# Designing an antibody Fv against a Pseudomonadota thioesterase

Target thioesterase: MNDTLTYRGAVYPWHCDHMGHMNVMWYVGKFDEATWQLFSLLGLAPSRLRAEGAGMAAVEQRIEYRRELHAGDVLSIHSRVLELKDKSIEFRHEMRNDETGEIAAVTTLVGVHLDTLARRARAFPADIRERIDAWRAAEARE

Starting Fv (numbered sequentially along each chain, with H: for heavy, L: for light and no prefix for target residues): VH: EVQLVESGGGLIQPGGSLRLSCVVSGFTISKNAMSWIRQAPGKGLEWVSVIYQRGVTHYADSVKGRFTISRDSSQNTLYLQMNSLRAEDTAVYYCARTGSTFGAWGQGTLVTVSS VL: DIQMTQSPSPLSASVGDRVTITCQASQDIFSDLNWYQQKPGKAPKLLIHDYKYRVAGVPSRFSGSGSGTDFTFTISSLQPEDIATYYCQQRMHHPWTFGGGTKVEIK

Computed backbone of the complex, before any changes:
């Protein structure tokens, strides 16, 4: 099973609180950036969603904060799809301190595919479902 | 497709040295974390070492100071230098592509440490 | 270091039986547990990742559950091809550790 690189960056002083630790809001923010990178790779780019009258909404997120990050630390996020349902996708992001190799935080999210006009869940288009299924099958063949 | 092929195993006396190789195809070794995992005959699995994309390494306590993981990106090859070998190092050694799981494994190479 | 205690070992069952294997971590590993199947002479194969998610192509008779320190792997109806040794593995902290393994045999 191969995880996908969805974010690479550094921790800057303005990301940190007065204790010198990266603030929780920036963990969440960097995970959000990784989510859109993952969606783009899966074919769920914002431009396509808008053109189809669709959206993606996070309906559940669990974050496990494991290690502090400090200004000057470098990090990456690696992601995978956990489960694909008719109208929802569950996925995981793992944030790693790239100088130590240790995991700083992990998040699991459930995203729902929406019809923005009807304001209700909508099934993923067949081509998107096939693309995500192919993605997951490629990971399994490892 | 993805393949990992270990080599360099064999019979060695205690105190000796041996270098294992793992030639990788289907992905770029320097863009992935890589591990060695071993299994003594009839026993369970033991993680030995990892090297991350930027070269950071970790080792199991049982091999720390004696084994060195490394790689050669130009040859797409992972190495394990094993020094001061002991009888308890006798095992099949697997290389594996490493992420949140060990998703791709080689076939393994047998190292036997015996006098 | 996180110790992984796996039971039972070994296990004998009949075709069609429900098989349950447990894995206990010496400290909280959240959801960072994987299950591997190893057949004789072969490298391990990942079946379940992140404690409960099946790898694509793994039969639905395989499942995982649990959290924190206590995890369970279940084969709902044992098949002849399921004869193998099963390992749990934590990915929470280095050094990464495996359970001792559960060899599943057909009676």
């Amino acid at each position: 099973m191969n995880d996908t690189l969805t974010y690479r960056g550094a921790v800057y002083p303005w990301h940190c609180d007065h204790m010198g630790h990266m603030n929780v809001m920036w963990y969440v923010g960097k995970f959000d950036e990784a989510t859109w990178q993952l969606f783009s790779l899966l074919g769920l780019a914002p431009s396509r969603l808008r053109a189809e009258g669709a959206g993606m909404a996070a309906v559940e997120q669990r974050i496990e904060y494991r290690r502090e990050l400090h200004a000057g630390d470098v990090l990456s996020i690696h992601s995978r799809v956990l489960e694909l349902k008719d109208k929802s996708i569950e996925f995981r992001h793992e944030m790693r301190n790239d100088e130590t190799g240790e995991i700083a935080a992990v998040t699991t999210l459930v995203g729902v595919h929406l019809d923005t006009l009807a304001r209700r869940a909508r099934a993923f288009p067949a081509d998107i479902r096939e693309r995500i299924d192919a993605w997951r099958a490629a990971e399994a063949r490892e | 497709e993805v393949q990992l092929v270990e080599s360099g195993g064999g019979l060695i006396q205690p105190g000796g040295s041996l270098r294992l190789s793992c030639v990788v195809s289907g992905f770029t070794i320097s863009k992935n974390a890589m591990s060695w995992i071993r299994q003594a005959p009839g026993k369970g699995l033991e993680w030995v070492s990892v090297i991350y994309q930027r070269g950071v390494t970790h080792y199991a306590d049982s091999v720390k100071g004696r084994f060195t993981i490394s790689r050669d990106s130009s040859q797409n090859t992972l190495y394990l230098q094993m020094n001061s070998l002991r009888a308890e190092d006798t095992a099949v050694y697997y290389c594996a592509r490493t992420g949140s799981t060990f998703g791709a494994w080689g076939q393994g190479t047998l190292v036997t440490v015996s006098s | 270091d996180i110790q992984m205690t796996q039971s039972p070992s070994p296990l004998s069952a009949s075709v069609g039986d429900r098989v349950t294997i447990t894995c206990q971590a010496s400290q909280d590993i959240f959801s960072d547990l994987n299950w591997y199947q190893q057949k004789p002479g072969k490298a391990p194969k990942l079946l379940i990742h992140d404690y409960k998610y099946r790898v694509a192509g793994v039969p639905s008779r395989f499942s995982g559950s649990g959290s924190g320190t206590d995890f369970t792997f279940t084969i709902s109806s044992l098949q002849p091809e399921d004869i193998a040794t099963y390992y749990c593995q934590q990915r929470m902290h280095h050094p990464w550790t495996f359970g001792g393994g559960t060899k599943v045999e057909i009676k």

All structures and changes in binding here are computed predictions, and none has been checked by measurement.

## The light-chain loops and CDR-H2

Might L:D32W, in CDR-L1, be expected to bind more poorly than the starting design? Yes, poorer binding is expected. Aspartate forms salt bridges with the target's R66 and R92. Tryptophan instead rests against R66, I103 and V106 and hydrogen-bonds to E64, which apparently cannot replace the charge pairing. The starting design remains the incumbent, the best so far.

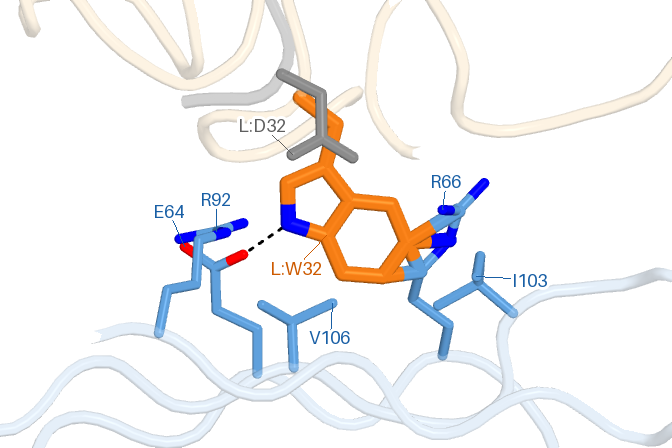
L:D32W, with the old side chain gray, the new one orange, and target E64, R66, R92, I103 and V106 blue. In every panel, a dashed line is a polar contact in that particular model; the description keeps to bonds found in a majority of the models.

Does L:V55A, in CDR-L2, leave affinity intact? Yes, predicted affinity is about the same. Valine touches M1 and A140, while alanine makes no lasting contact, so that packing seems dispensable. A tie leaves the incumbent in place.

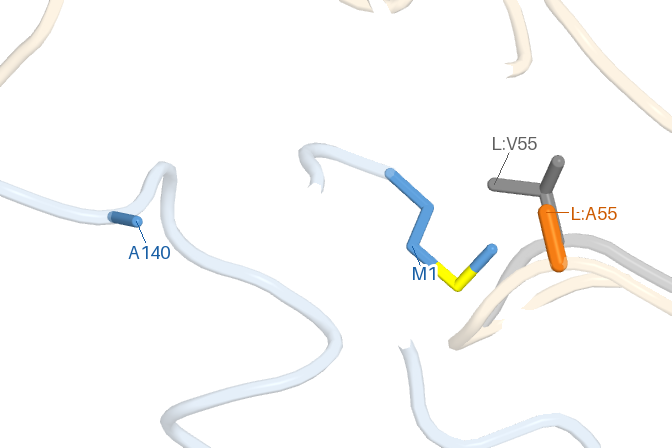
L:V55A with target M1 and A140.

Does H:R54H, in CDR-H2, bring stronger binding than the incumbent's? No, modelled binding weakens. Histidine keeps arginine's packing against D98 and adds a hydrogen bond to its backbone, so the contacts do not explain the decline.

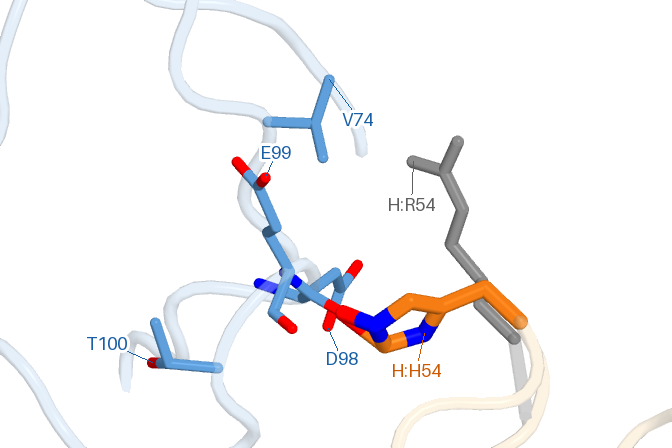
H:R54H with target V74, D98, E99 and T100.

Is H:V56A predicted to strengthen or weaken binding? It is predicted to strengthen it, and the substitution is carried forward. Valine lies against E99 and T100, alanine against T100 alone. Elsewhere, L:M92 gains a backbone hydrogen bond to R66 and H:Y52 loses its bond to the G101 backbone. A smaller side chain may let the Fv settle differently against this target loop.

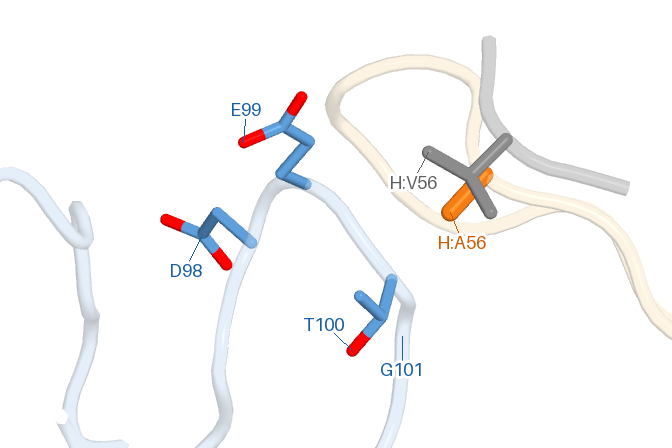
H:V56A with target D98, E99, T100 and G101.

Is L:R91K, in CDR-L3, a stronger binder than the new incumbent? No, it is predicted to be weaker. Both side chains form a salt bridge with E94, but arginine's charge lies near R96 and lysine's near R80 and R92. Repulsion there may contribute, as may the loss of H:Q53's hydrogen bond to R96.

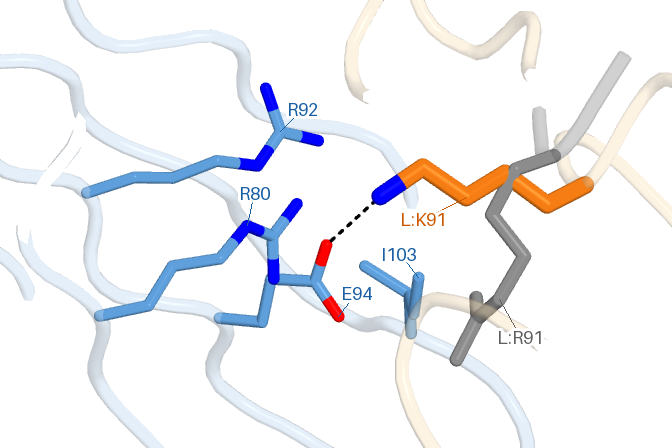
L:R91K with target R80, R92, E94 and I103.

Might L:Y53W, in CDR-L2, bind the target more poorly? Yes, poorer binding is expected. Either ring covers L82, E83 and E90, but only tyrosine hydrogen-bonds to E90, which suggests that its hydroxyl matters more than extra aromatic surface.

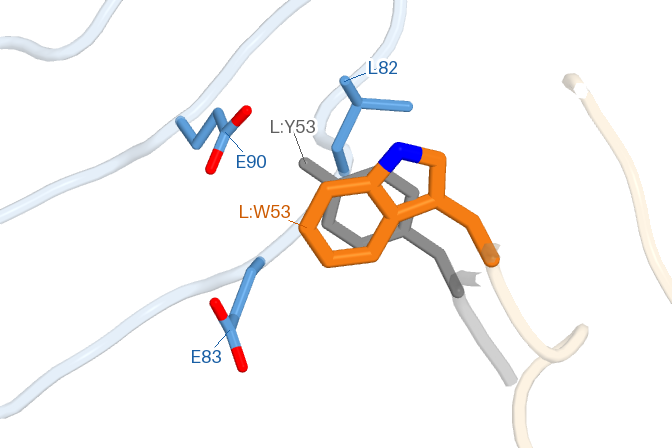
L:Y53W with target L82, E83 and E90.

Does H:Q53M, in CDR-H2, preserve affinity? No, predicted affinity drops sharply. Glutamine's amide hydrogen-bonds to the target's H78 and R96, whereas methionine only grazes H78. The side chains are similar in size, so the missing polar group is the likely cause.

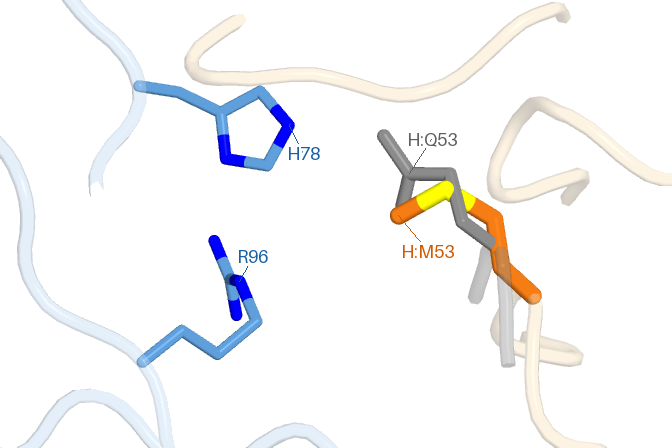
H:Q53M with target H78 and R96.

## CDR-H3, CDR-L1 and CDR-H2

Does H:S100R, in CDR-H3, produce tighter binding? No, computed binding weakens. Serine hydrogen-bonds to D3 and R80. Arginine keeps a backbone bond to D3 and reaches E94 for a salt bridge, but brings positive charge close to R66, R80 and R92, probably at a greater cost.

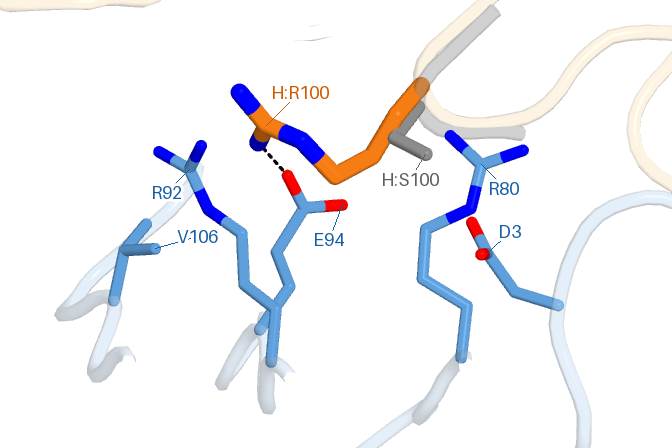
H:S100R with target D3, R80, R92, E94 and V106.

Is L:F30W, in CDR-L1, predicted to strengthen or weaken binding? Neither; predicted binding stays about the same. Phenylalanine leans on E64, and tryptophan extends to R62 as well, while L:M92 loses its bond to R66. The larger ring seems to offer no net benefit.

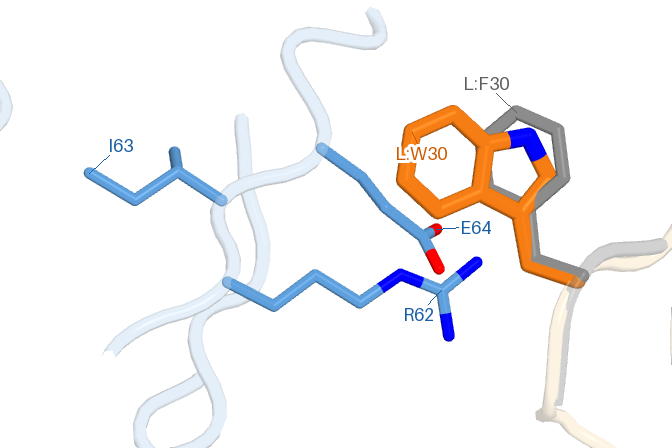
L:F30W with target R62, I63 and E64.

Is H:R54W a stronger binder than the incumbent? No, it is modelled as far weaker. Arginine lies against R8 and D98. Tryptophan contacts R96 and D98 and bonds to the D98 backbone, but its neighbours suffer: H:Q53 loses its bond to R96, H:A56 its packing with T100, and H:H58 its packing with E102. The bulky ring may unseat the loop.

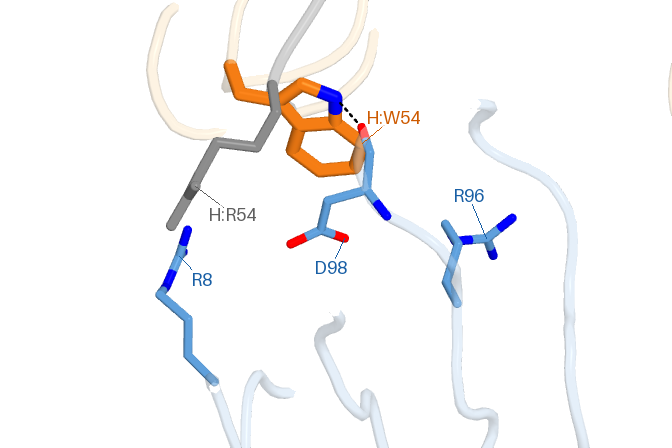
H:R54W with target R8, R96 and D98.

Might H:Y52K be expected to bind more poorly? Yes, much poorer binding is expected. Tyrosine lies across R96 and G101, while lysine finds no stable partner, and H:Q53, H:R54 and H:A56 all lose contacts. The ring probably supports CDR-H2 in a way that a flexible, positive side chain beside R96 cannot.

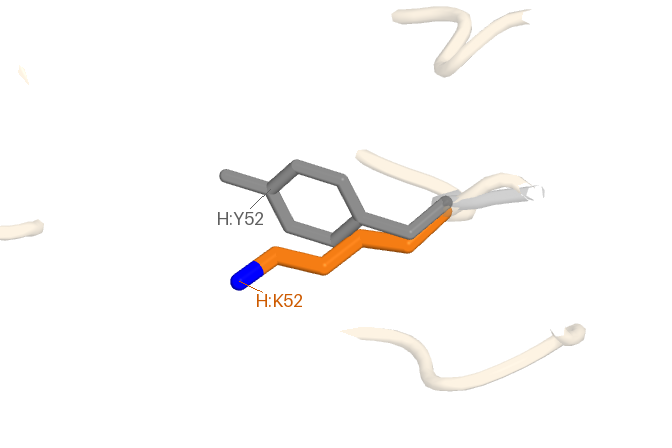
H:Y52K, with the earlier binder overlaid on the new pose and no target residue drawn.

Does H:G99N, in CDR-H3, leave affinity unchanged? No, predicted affinity actually increases, and the substitution joins H:V56A in the incumbent. Glycine only brushes D3, whereas asparagine packs against it, perhaps filling unused space. Other contacts shift too, so the cause is uncertain.

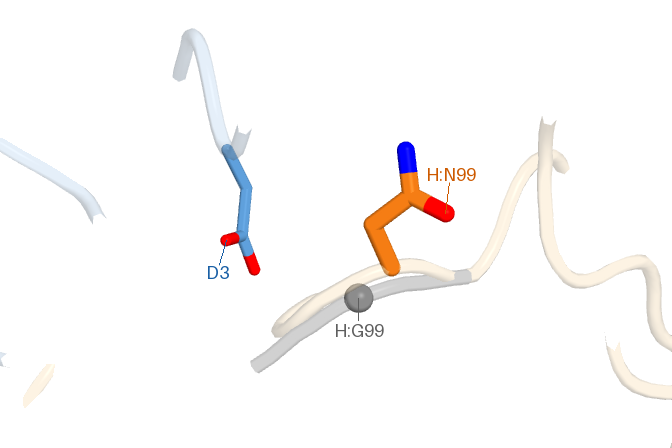
H:G99N with target D3.

Does H:S100D bring stronger binding than this incumbent's? No, predicted binding weakens greatly. Serine bonds to D3 and rests against R80; aspartate does neither and scarcely reaches M1, possibly because D3 repels it. Together with the arginine step, this suggests that a site flanked by both charges suits a small, neutral side chain.

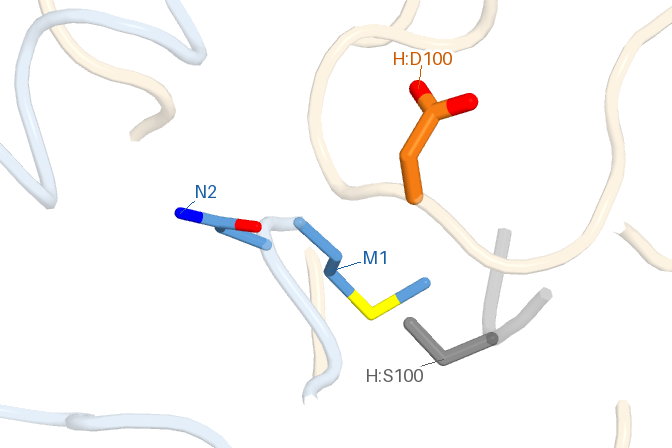
H:S100D with target M1 and N2, the earlier binder overlaid on the new pose.

## CDR-L1 and CDR-H1

Is L:F30L predicted to raise or lower affinity? Neither; predicted affinity is similar. Leucine touches E64 as phenylalanine does, so the ring appears unnecessary. H:V2 also gains contact with E139, and H:K31 and H:N32 with E142, without evident benefit.

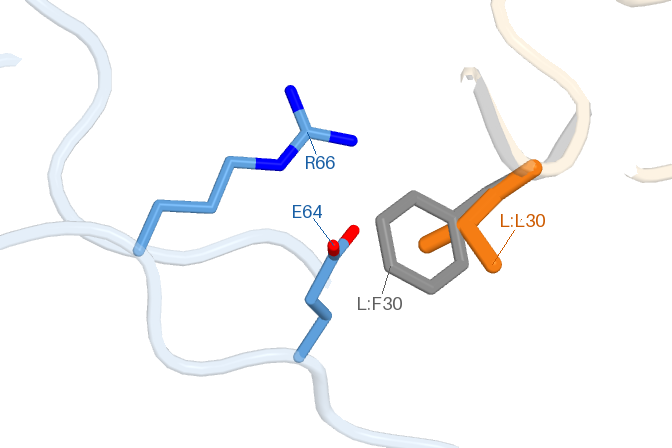
L:F30L with target E64 and R66.

Is L:F30S a stronger binder than the incumbent? Yes, it is predicted to be stronger, and it is kept. Serine replaces packing against E64 with a hydrogen bond, and a hydroxyl plausibly suits that carboxylate better than phenylalanine, tryptophan or leucine does. The heavy chain also gains contacts with E139, R141 and E142, though similar gains bring no advantage in the leucine step.

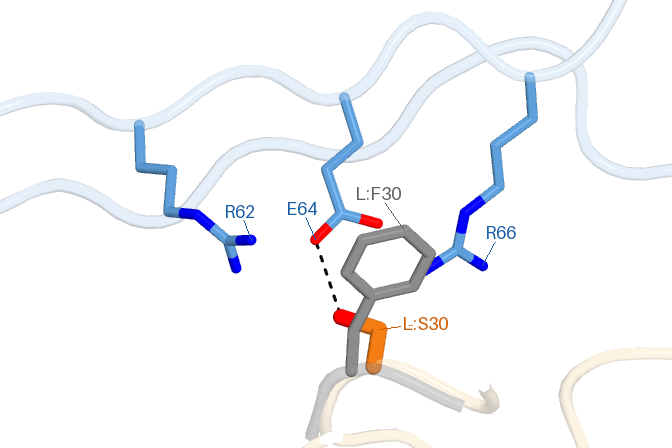
L:F30S with target R62, E64 and R66.

Might H:N32Y, in CDR-H1, bind more poorly? No; binding is expected to be similar. Asparagine hydrogen-bonds to the E142 backbone, while tyrosine holds no steady contact. Nearby contacts with E139, A140 and R141 also disappear, suggesting that the target's C-terminal tail contributes little.

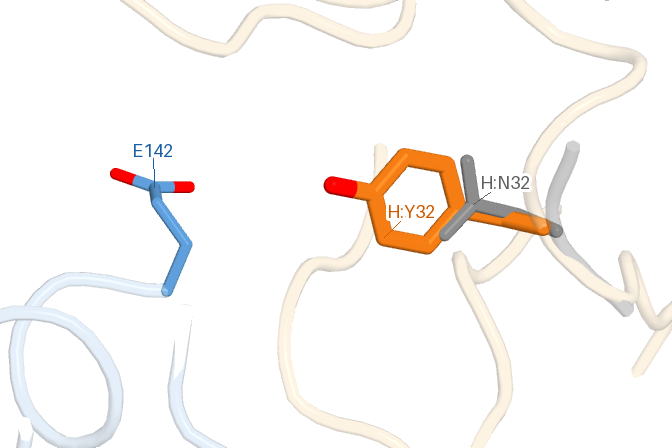
H:N32Y with target E142.

Does H:G26W, in the same loop, leave affinity intact? Yes, computed affinity is about the same, and the incumbent stays. Glycine hardly reaches A140 and R141, whereas tryptophan lies against R141. Extra contact with this possibly mobile tail seems to count for little.

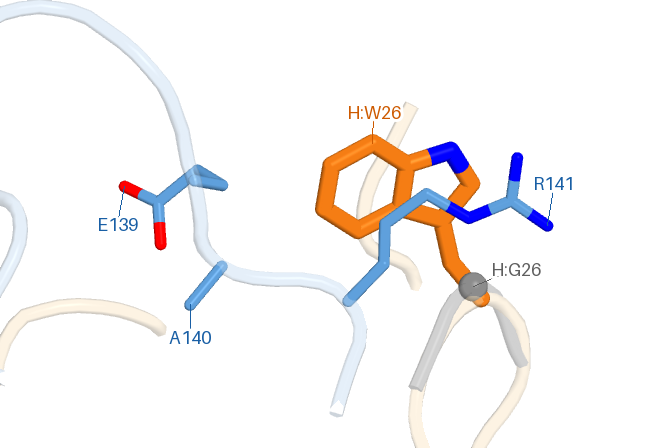
H:G26W with target E139, A140 and R141.

## The whole interface

The best design is H:V56A/H:G99N/L:F30S, which is predicted to bind far better than the starting Fv.

Its sequence: VH: EVQLVESGGGLIQPGGSLRLSCVVSGFTISKNAMSWIRQAPGKGLEWVSVIYQRGATHYADSVKGRFTISRDSSQNTLYLQMNSLRAEDTAVYYCARTNSTFGAWGQGTLVTVSS VL: DIQMTQSPSPLSASVGDRVTITCQASQDISSDLNWYQQKPGKAPKLLIHDYKYRVAGVPSRFSGSGSGTDFTFTISSLQPEDIATYYCQQRMHHPWTFGGGTKVEIK

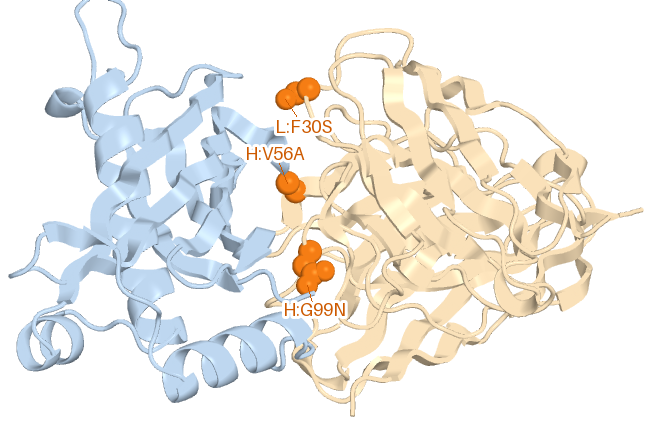
The final complex, with the target pale blue, the binder pale orange and the side chains that differ from the start as orange spheres.

What does this target want from a binder? Around its H78 and R96 to E102, the predictions favor a CDR-H2 with an aromatic ring at H:Y52, a hydrogen-bonding amide at H:Q53, arginine at H:R54 and a small side chain at H:A56. Near D3 and R80, they favor the neutral, polar H:N99 and H:S100, although the asparagine's contact with D3 is not a steady feature of the final model.

Across the target's charged strands, they favor matched polar partners: the L:D32 carboxylate for R66 and R92, the L:R91 guanidinium for E94, and the hydroxyls of L:Y53 and L:S30 for E90 and E64. L:D50 also forms salt bridges with R80 and R92, but no step tests it.

The predictions argue against either charge at H:S100, rings at H:R54, lysine at H:Y52 or L:R91, and trading polar bonds to the strands for hydrophobic bulk. They show little to gain from substitutions facing the C-terminal tail.